Client: The target is a bacterial WbqC family protein: MKVAIMQPYFFPYIGYFQLLNEVDTFVIYDDIEYTKKGWINRNRLQLNGKEFMFTLPLKKASDYLPVNQRELANSWVKDKNKLLNKISSTYQNAPYFETVWPLVVNIFNCTHINLFDFIFNSITELTKWFNIQTNLVVSSSLKYNSELKAHDKVINLCQALNTIEYINPIGGLELYNKQDFINNDLKLTFINPILKSYSQSATPFLSHLSILDVIMYNSHEEVKRIINEDFELL

The starting nanobody is: QVQLQESGGGLVQAGGSLRLSCTTSGFTFSDYTGSWFRQAPGEEREFVGRIGLYSDDTRYADSVKGRFTISRDNAKNTFYLQMNSLKTEDTAVYYCAAVNVALFSYYWGQGTQVTVSS

Backbone model:
Amino acid sequence: MKVAIMQPYFFPYIGYFQLLNEVDTFVIYDDIEYTKKGWINRNRLQLNGKEFMFTLPLKKASDYLPVNQRELANSWVKDKNKLLNKISSTYQNAPYFETVWPLVVNIFNCTHINLFDFIFNSITELTKWFNIQTNLVVSSSLKYNSELKAHDKVINLCQALNTIEYINPIGGLELYNKQDFINNDLKLTFINPILKSYSQSATPFLSHLSILDVIMYNSHEEVKRIINEDFELL
Amino acid sequence: QVQLQESGGGLVQAGGSLRLSCTTSGFTFSDYTGSWFRQAPGEEREFVGRIGLYSDDTRYADSVKGRFTISRDNAKNTFYLQMNSLKTEDTAVYYCAAVNVALFSYYWGQGTQVTVSS
Repeated sequence: MKVAIMQPYFFPYIGYFQLLNEVDTFVIYDDIEYTKKGWINRNRLQLNGKEFMFTLPLKKASDYLPVNQRELANSWVKDKNKLLNKISSTYQNAPYFETVWPLVVNIFNCTHINLFDFIFNSITELTKWFNIQTNLVVSSSLKYNSELKAHDKVINLCQALNTIEYINPIGGLELYNKQDFINNDLKLTFINPILKSYSQSATPFLSHLSILDVIMYNSHEEVKRIINEDFELL
Repeated sequence: QVQLQESGGGLVQAGGSLRLSCTTSGFTFSDYTGSWFRQAPGEEREFVGRIGLYSDDTRYADSVKGRFTISRDNAKNTFYLQMNSLKTEDTAVYYCAAVNVALFSYYWGQGTQVTVSS
């Protein structure tokens, strides 16, 4: 059994789905502190060939509250419509706009006001769109020590799931020691996306955008191929 | 091409100070956390400190807290480690890193030697 553990990200970079597809169980943290100016509630798209950041607006609250205790701002209904108008004007000429647009509208029209629930719905809908069979698990549903830090938290979560292999983004390569995982009867593997540019309206090509840019400019079958193939395991 | 390059390492007497620089290119550094690690011979690489996207979002290992300060200058694509009150146990190769977990991006420098003599 292979496990990955990640924060909830709204319309994340495609590497998120490569990782999600590679494991049997994907744990999503709902009980971790919200990171101001992180990527939980925001991501990048392009408008007229230039990057823009889109953000789910939040009610003001302590930055120390976990993600599952944060809520969308009261202005979200108005902000949603404005953002949908920006997205449609940006992508209306993209090759796959007509196929993708209903999915985008469905996700944005989710009625959850809880931030985690809103983002979790989006991950679920995208996972279904890509026909990924991975079991999604919410971290607060597991009996683990949420006060642990760094790799100790990860090892504790893996033990709670009785799993033997953990896959991490390549960004953890120097933070996690494979021997420490072996000492806890775990195999540690890293995933590194190996992505090529695609035909995108931006010139020069803008990399590391939201999955939304990718599905607008690539066929459903090509995106599924990228998710299955365009990475390496270390 | 993504590059991180450390500079400012060298030999210093105990109690002295050094300032390390990490110059980045080939990516949008303002979207990345900047981190410093160190590795002494025969030891695992150890976290030293981190600076988030804003200059006031810093975190340090207990062993260096109060002595080391991290800062960043996004206009120069550079972040720094100011090391004061150096001890012989601070002797190590120091590595900078730039991290964005959401983009599956983690870039390392090549390392610079810091040697603290008694």

Consultant: All structures and binding effects here are computed, not measured.

Client: The first step is V101M, numbering sequentially along the nanobody. Can this variant out-bind the starting design?

Consultant: No, it is predicted to tie. In CDR3, valine only grazes target M6, while the longer methionine rests against target P169. That contact brings no evident gain, so V101 stays.

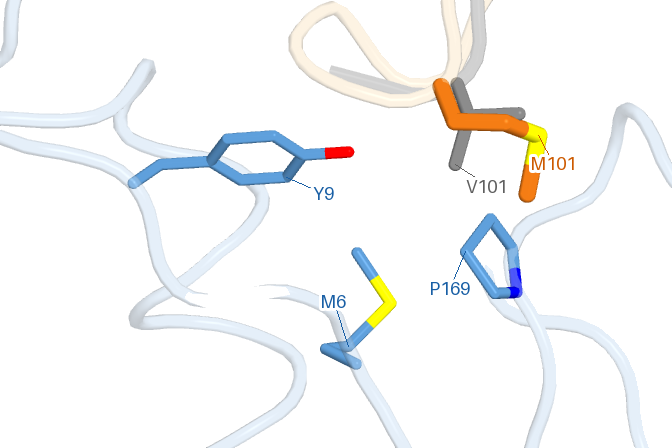
V101M near target M6, Y9 and P169, with the old side chain gray, the new one orange and target residues blue. These views use one predicted model apiece and draw its polar contacts as dashes; a bond that most other predictions lack is treated as absent in the text.

Client: What is the predicted effect of A102I, L103Y and F104V together?

Consultant: Decline. In the starting CDR3, A102 lies against target Y9 and W39, and L103 against target H208. F104 fills a largely hydrophobic pocket lined by target M6, Y13, G15, Y16, L19, P169, I191 and P193. Valine may underfill it, but the variant has no reliable pose, and no single mutation can be blamed.

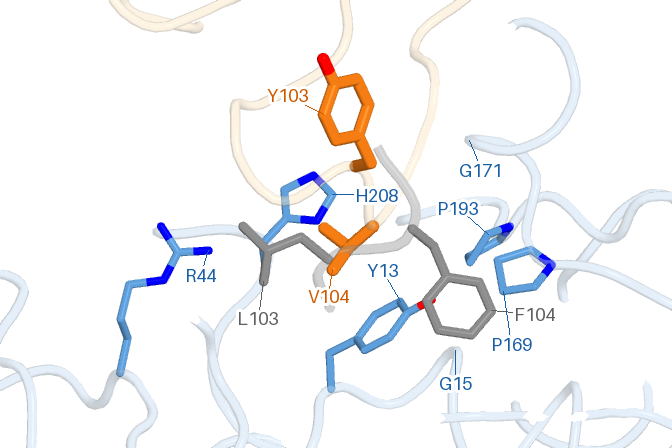
F104V and L103Y, with target residues including Y13, P169, P193 and H208.

Client: Briefly, what do N100W, F104M and S105R do to binding?

Consultant: They are predicted to impair it. In CDR3, N100 only brushes target W39, and S105 target H208. Both become much bulkier while the pocket loses its aromatic ring. Either change could hurt, and the variant's placement is too uncertain to tell.

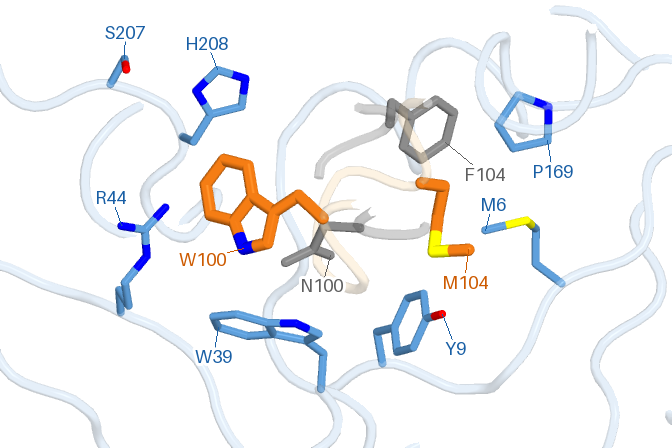
F104M and N100W laid onto the earlier design's pose, near target M6, W39, P169 and H208.

Client: Would you expect F104M alone to destabilise the complex?

Consultant: Yes, it is likely destabilised. No dependable pose emerges, but I infer that being hydrophobic is not enough: flexible methionine probably cannot fill the space around target Y13, Y16 and P169 as a broad, rigid ring does.

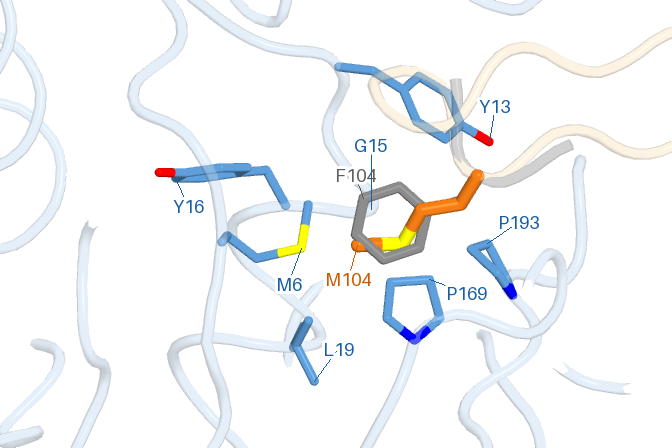
F104M among target M6, Y13, G15, Y16, L19, P169 and P193.

Client: Does the nanobody bind better with A102V?

Consultant: No, predicted binding is worse. Alanine's methyl group tucks against target Y9 and W39, where branched valine may be too wide. The new contacts are uncertain, so crowding remains an inference.

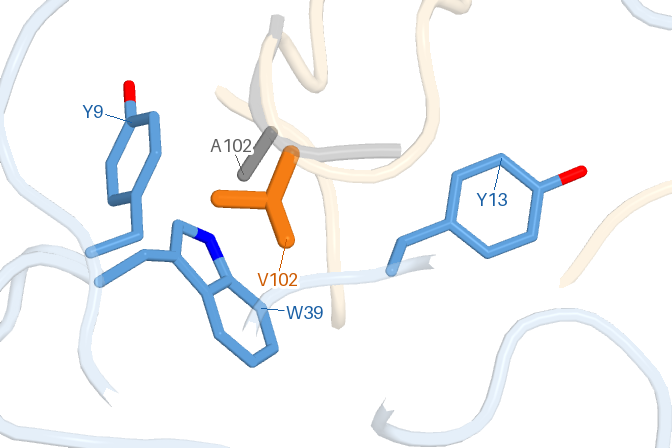
A102V beside target Y9, Y13 and W39.

Client: Can A102R out-bind the starting design?

Consultant: No, it is predicted to fall short, and it cannot be placed with confidence. A long, charged side chain probably fits poorly where alanine meets the target's Y9 and W39 rings. The starting sequence remains the best design so far.

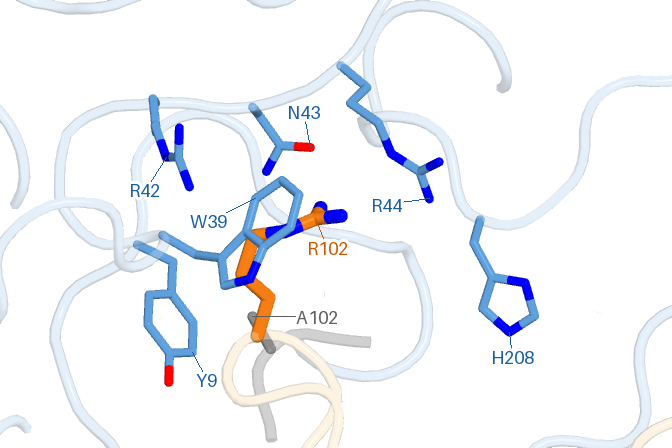
A102R laid onto the earlier design's pose, near target Y9, W39, R42 and R44.

Client: Give me a verdict on the predicted consequence of Y54D.

Consultant: Improvement. This CDR2 tyrosine has no lasting target contact, whereas aspartate forms a salt bridge with target K36. The backbone of binder D31 also gains a hydrogen bond to target W39. A negative charge plausibly suits the target's neighbouring lysines, K36 and K37. Y54D is carried forward.

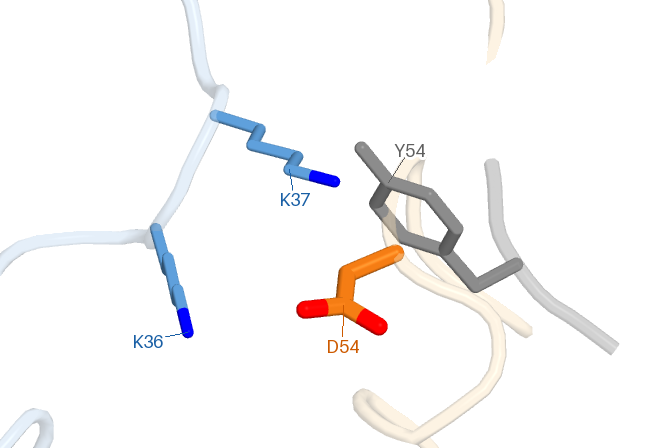
Y54D beside target K36 and K37.

Client: Briefly, how does adding V99S affect binding?

Consultant: It improves predicted binding. Valine, at the base of CDR3, makes no consistent contact, while serine sits against target G171. The pose shifts: binder T28 hydrogen-bonds to target E51, binder S35 hydrogen-bonds to target E174, and binder F37 moves from target L175 to E174. Target W39 loses its hydrogen bond with binder D31 and its packing with binder N100. The smaller, polar residue may let the nanobody settle differently, spreading the benefit across the interface. V99S is kept.

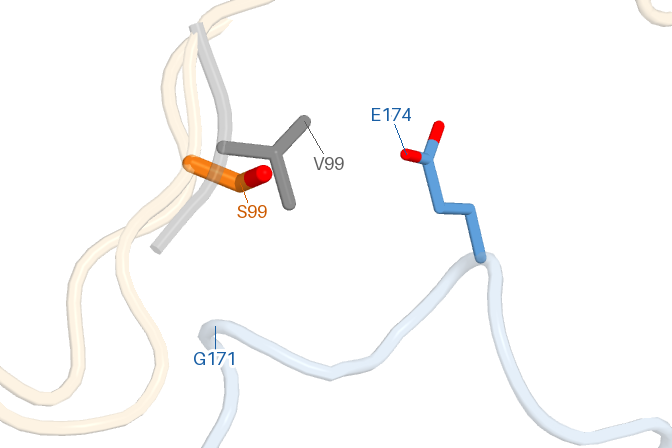
V99S near target G171 and E174, with the old binder laid onto the new pose.

Client: Would you expect the next step, T28W, T33A and Y106I, to destabilise the complex?

Consultant: No, it is likely stabilised. In CDR1, W28 trades threonine's hydrogen bond to target E51 for a broad ring lying against target R44 and E51. Position 33 makes no stable contact either way. In CDR3, I106 keeps tyrosine's contacts with the hydrophobic target residues I170 and L173 but drops the one with E174. Binder S99 now hydrogen-bonds to that glutamate, and binder R50 reaches target L175. The contributions cannot be separated, and all three mutations go forward.

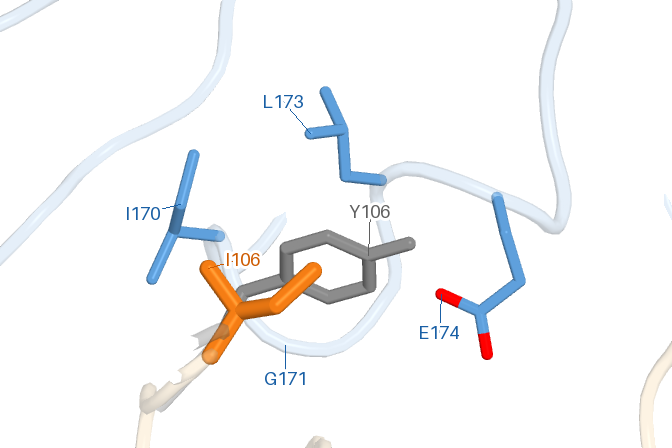
Y106I beside target I170, G171, L173 and E174.

Client: Does the nanobody bind better with R50S?

Consultant: No, predicted binding is about the same. This CDR2 arginine lies along target E174 and L175 and forms a salt bridge with E174, which serine scarcely reaches. Binder S99 also loses its hydrogen bond to E174, and binder L53 its contact with target K37, while binder W28 gains a hydrogen bond to target E51. The contacts don't readily explain why so little changes. R50 stays.

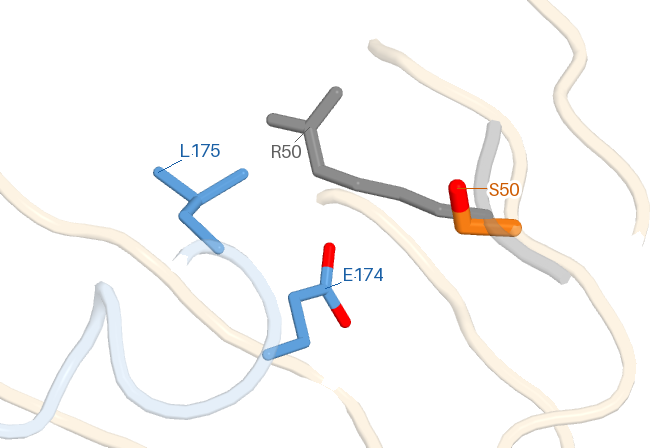
R50S beside target E174 and L175.

Client: Can a variant with W28T, V101E and L103F out-bind the best design so far?

Consultant: No, the prediction is a tie. T28 gives up tryptophan's contacts with target R44 and E51. E101 leaves target P169, hydrogen-bonds to N168 and lies against G171, G172 and L175. F103 keeps leucine's contacts with target W39 and H208 and adds R44. Elsewhere, binder W108 meets target L173, while binder L53 leaves target K37. Gains and losses may cancel, and these mutations are not kept.

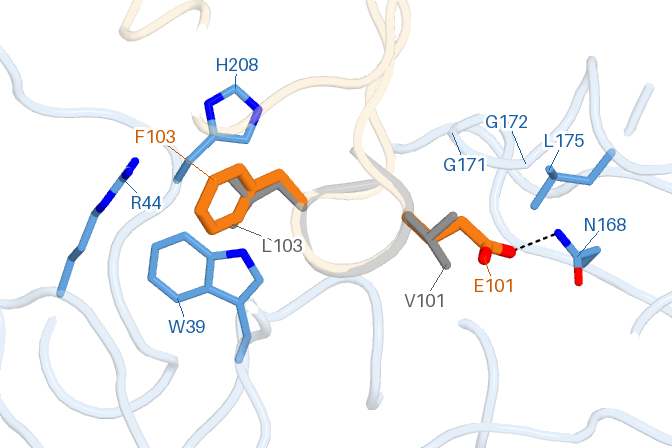
V101E and L103F, with target residues including W39, R44, N168, G171 and H208.

Client: A verdict on the predicted effect of D54E, N100Y and A102H?

Consultant: Decline, and a large one. Binder D54, by now paired with target K37, loses that salt bridge on becoming glutamate. N100 only skims target W39 and G171, whereas Y100 hydrogen-bonds to target Q7. H102 swaps alanine's seat against target Y9 and W39 for contacts with M6 and Q7 and a backbone hydrogen bond to Y9. The pose shifts, and despite some new contacts, binder W28 comes away from target R44 and E51, and binder D31 from target W39. The bulkier CDR3 may displace CDR1, though no mutation is isolated here.

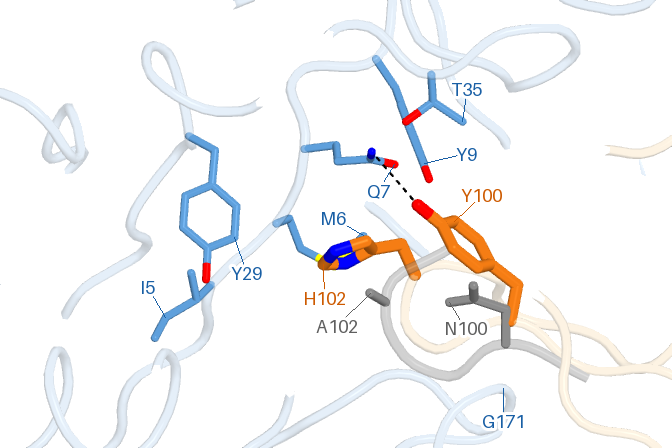
A102H and N100Y near target M6, Q7 and Y9, with the old binder laid onto the new pose.

Client: Briefly, what about N100L, I106L and Y107Q?

Consultant: They severely impair predicted binding. In CDR3, N100 and Y107 touch the target only lightly, the latter at H208, while I106 rests on target I170 and L173. The mutations might disturb the loop's shape, but without a trustworthy pose the cause is unclear.

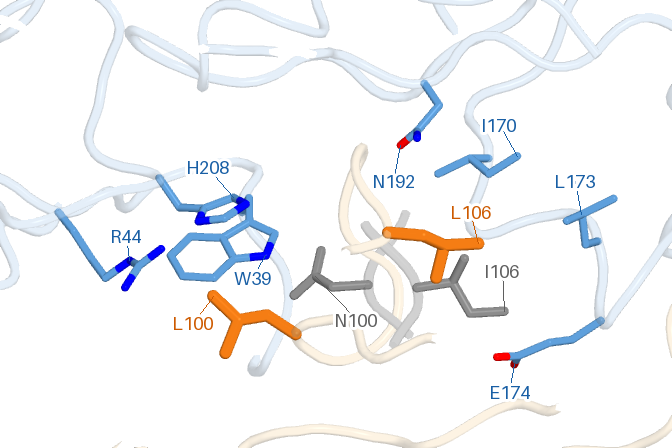
I106L and N100L, with target residues including W39, I170, L173 and E174.

Client: Would you expect D31Y, S99V and A102L to destabilise the complex?

Consultant: Yes, it is likely much less stable. In CDR1, Y31 still touches target W39 and adds M53, but lacks aspartate's salt bridge to target R44. V99 stays against target G171 but cannot make serine's hydrogen bonds to the G171 backbone and E174. L102 keeps alanine's contacts with target Y9 and W39 and adds Q7. The extra packing apparently cannot offset the lost polar bonds and possible crowding.

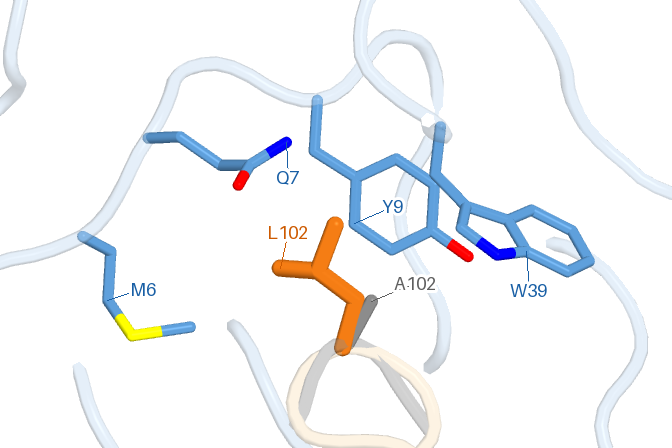
A102L beside target M6, Q7, Y9 and W39.

Client: Which design ranks best overall?

Consultant: The one carrying T28W, T33A, Y54D, V99S and Y106I. It is predicted to bind far better than the start, with a confidently modelled interface.

Its sequence is: QVQLQESGGGLVQAGGSLRLSCTTSGFWFSDYAGSWFRQAPGEEREFVGRIGLDSDDTRYADSVKGRFTISRDNAKNTFYLQMNSLKTEDTAVYYCAASNVALFSIYWGQGTQVTVSS

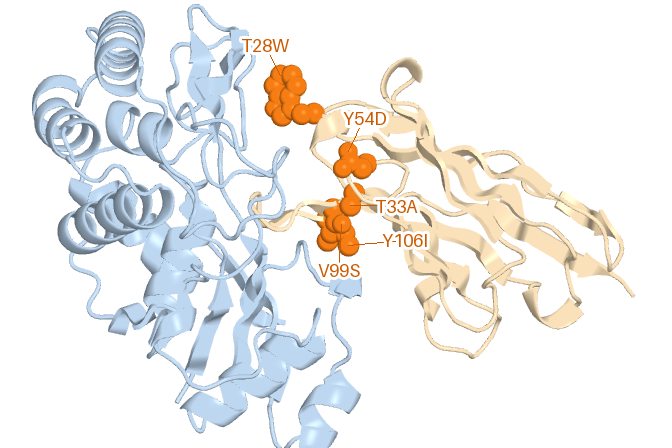
The final complex, with the target pale blue, the binder pale orange and side chains that differ from the start as orange spheres.

Client: So what does this target want from a binder?

Consultant: The predictions favor a CDR3 with phenylalanine at 104 in the hydrophobic pocket, a small alanine at 102 against target Y9 and W39, and a small, polar serine at 99 beside target G171 and E174. They also favor aspartate at 54, near the target's lysines.

Less directly supported are aspartate at 31 facing target R44, tryptophan at 28 over target R44 and E51, and hydrophobic residues at 103 and 106. Binder positions 50 and 101 appear more tolerant.

The predictions argue against enlarging 102 or removing the ring at 104. Bulk at 100 is also suspect, although it only appears alongside other mutations.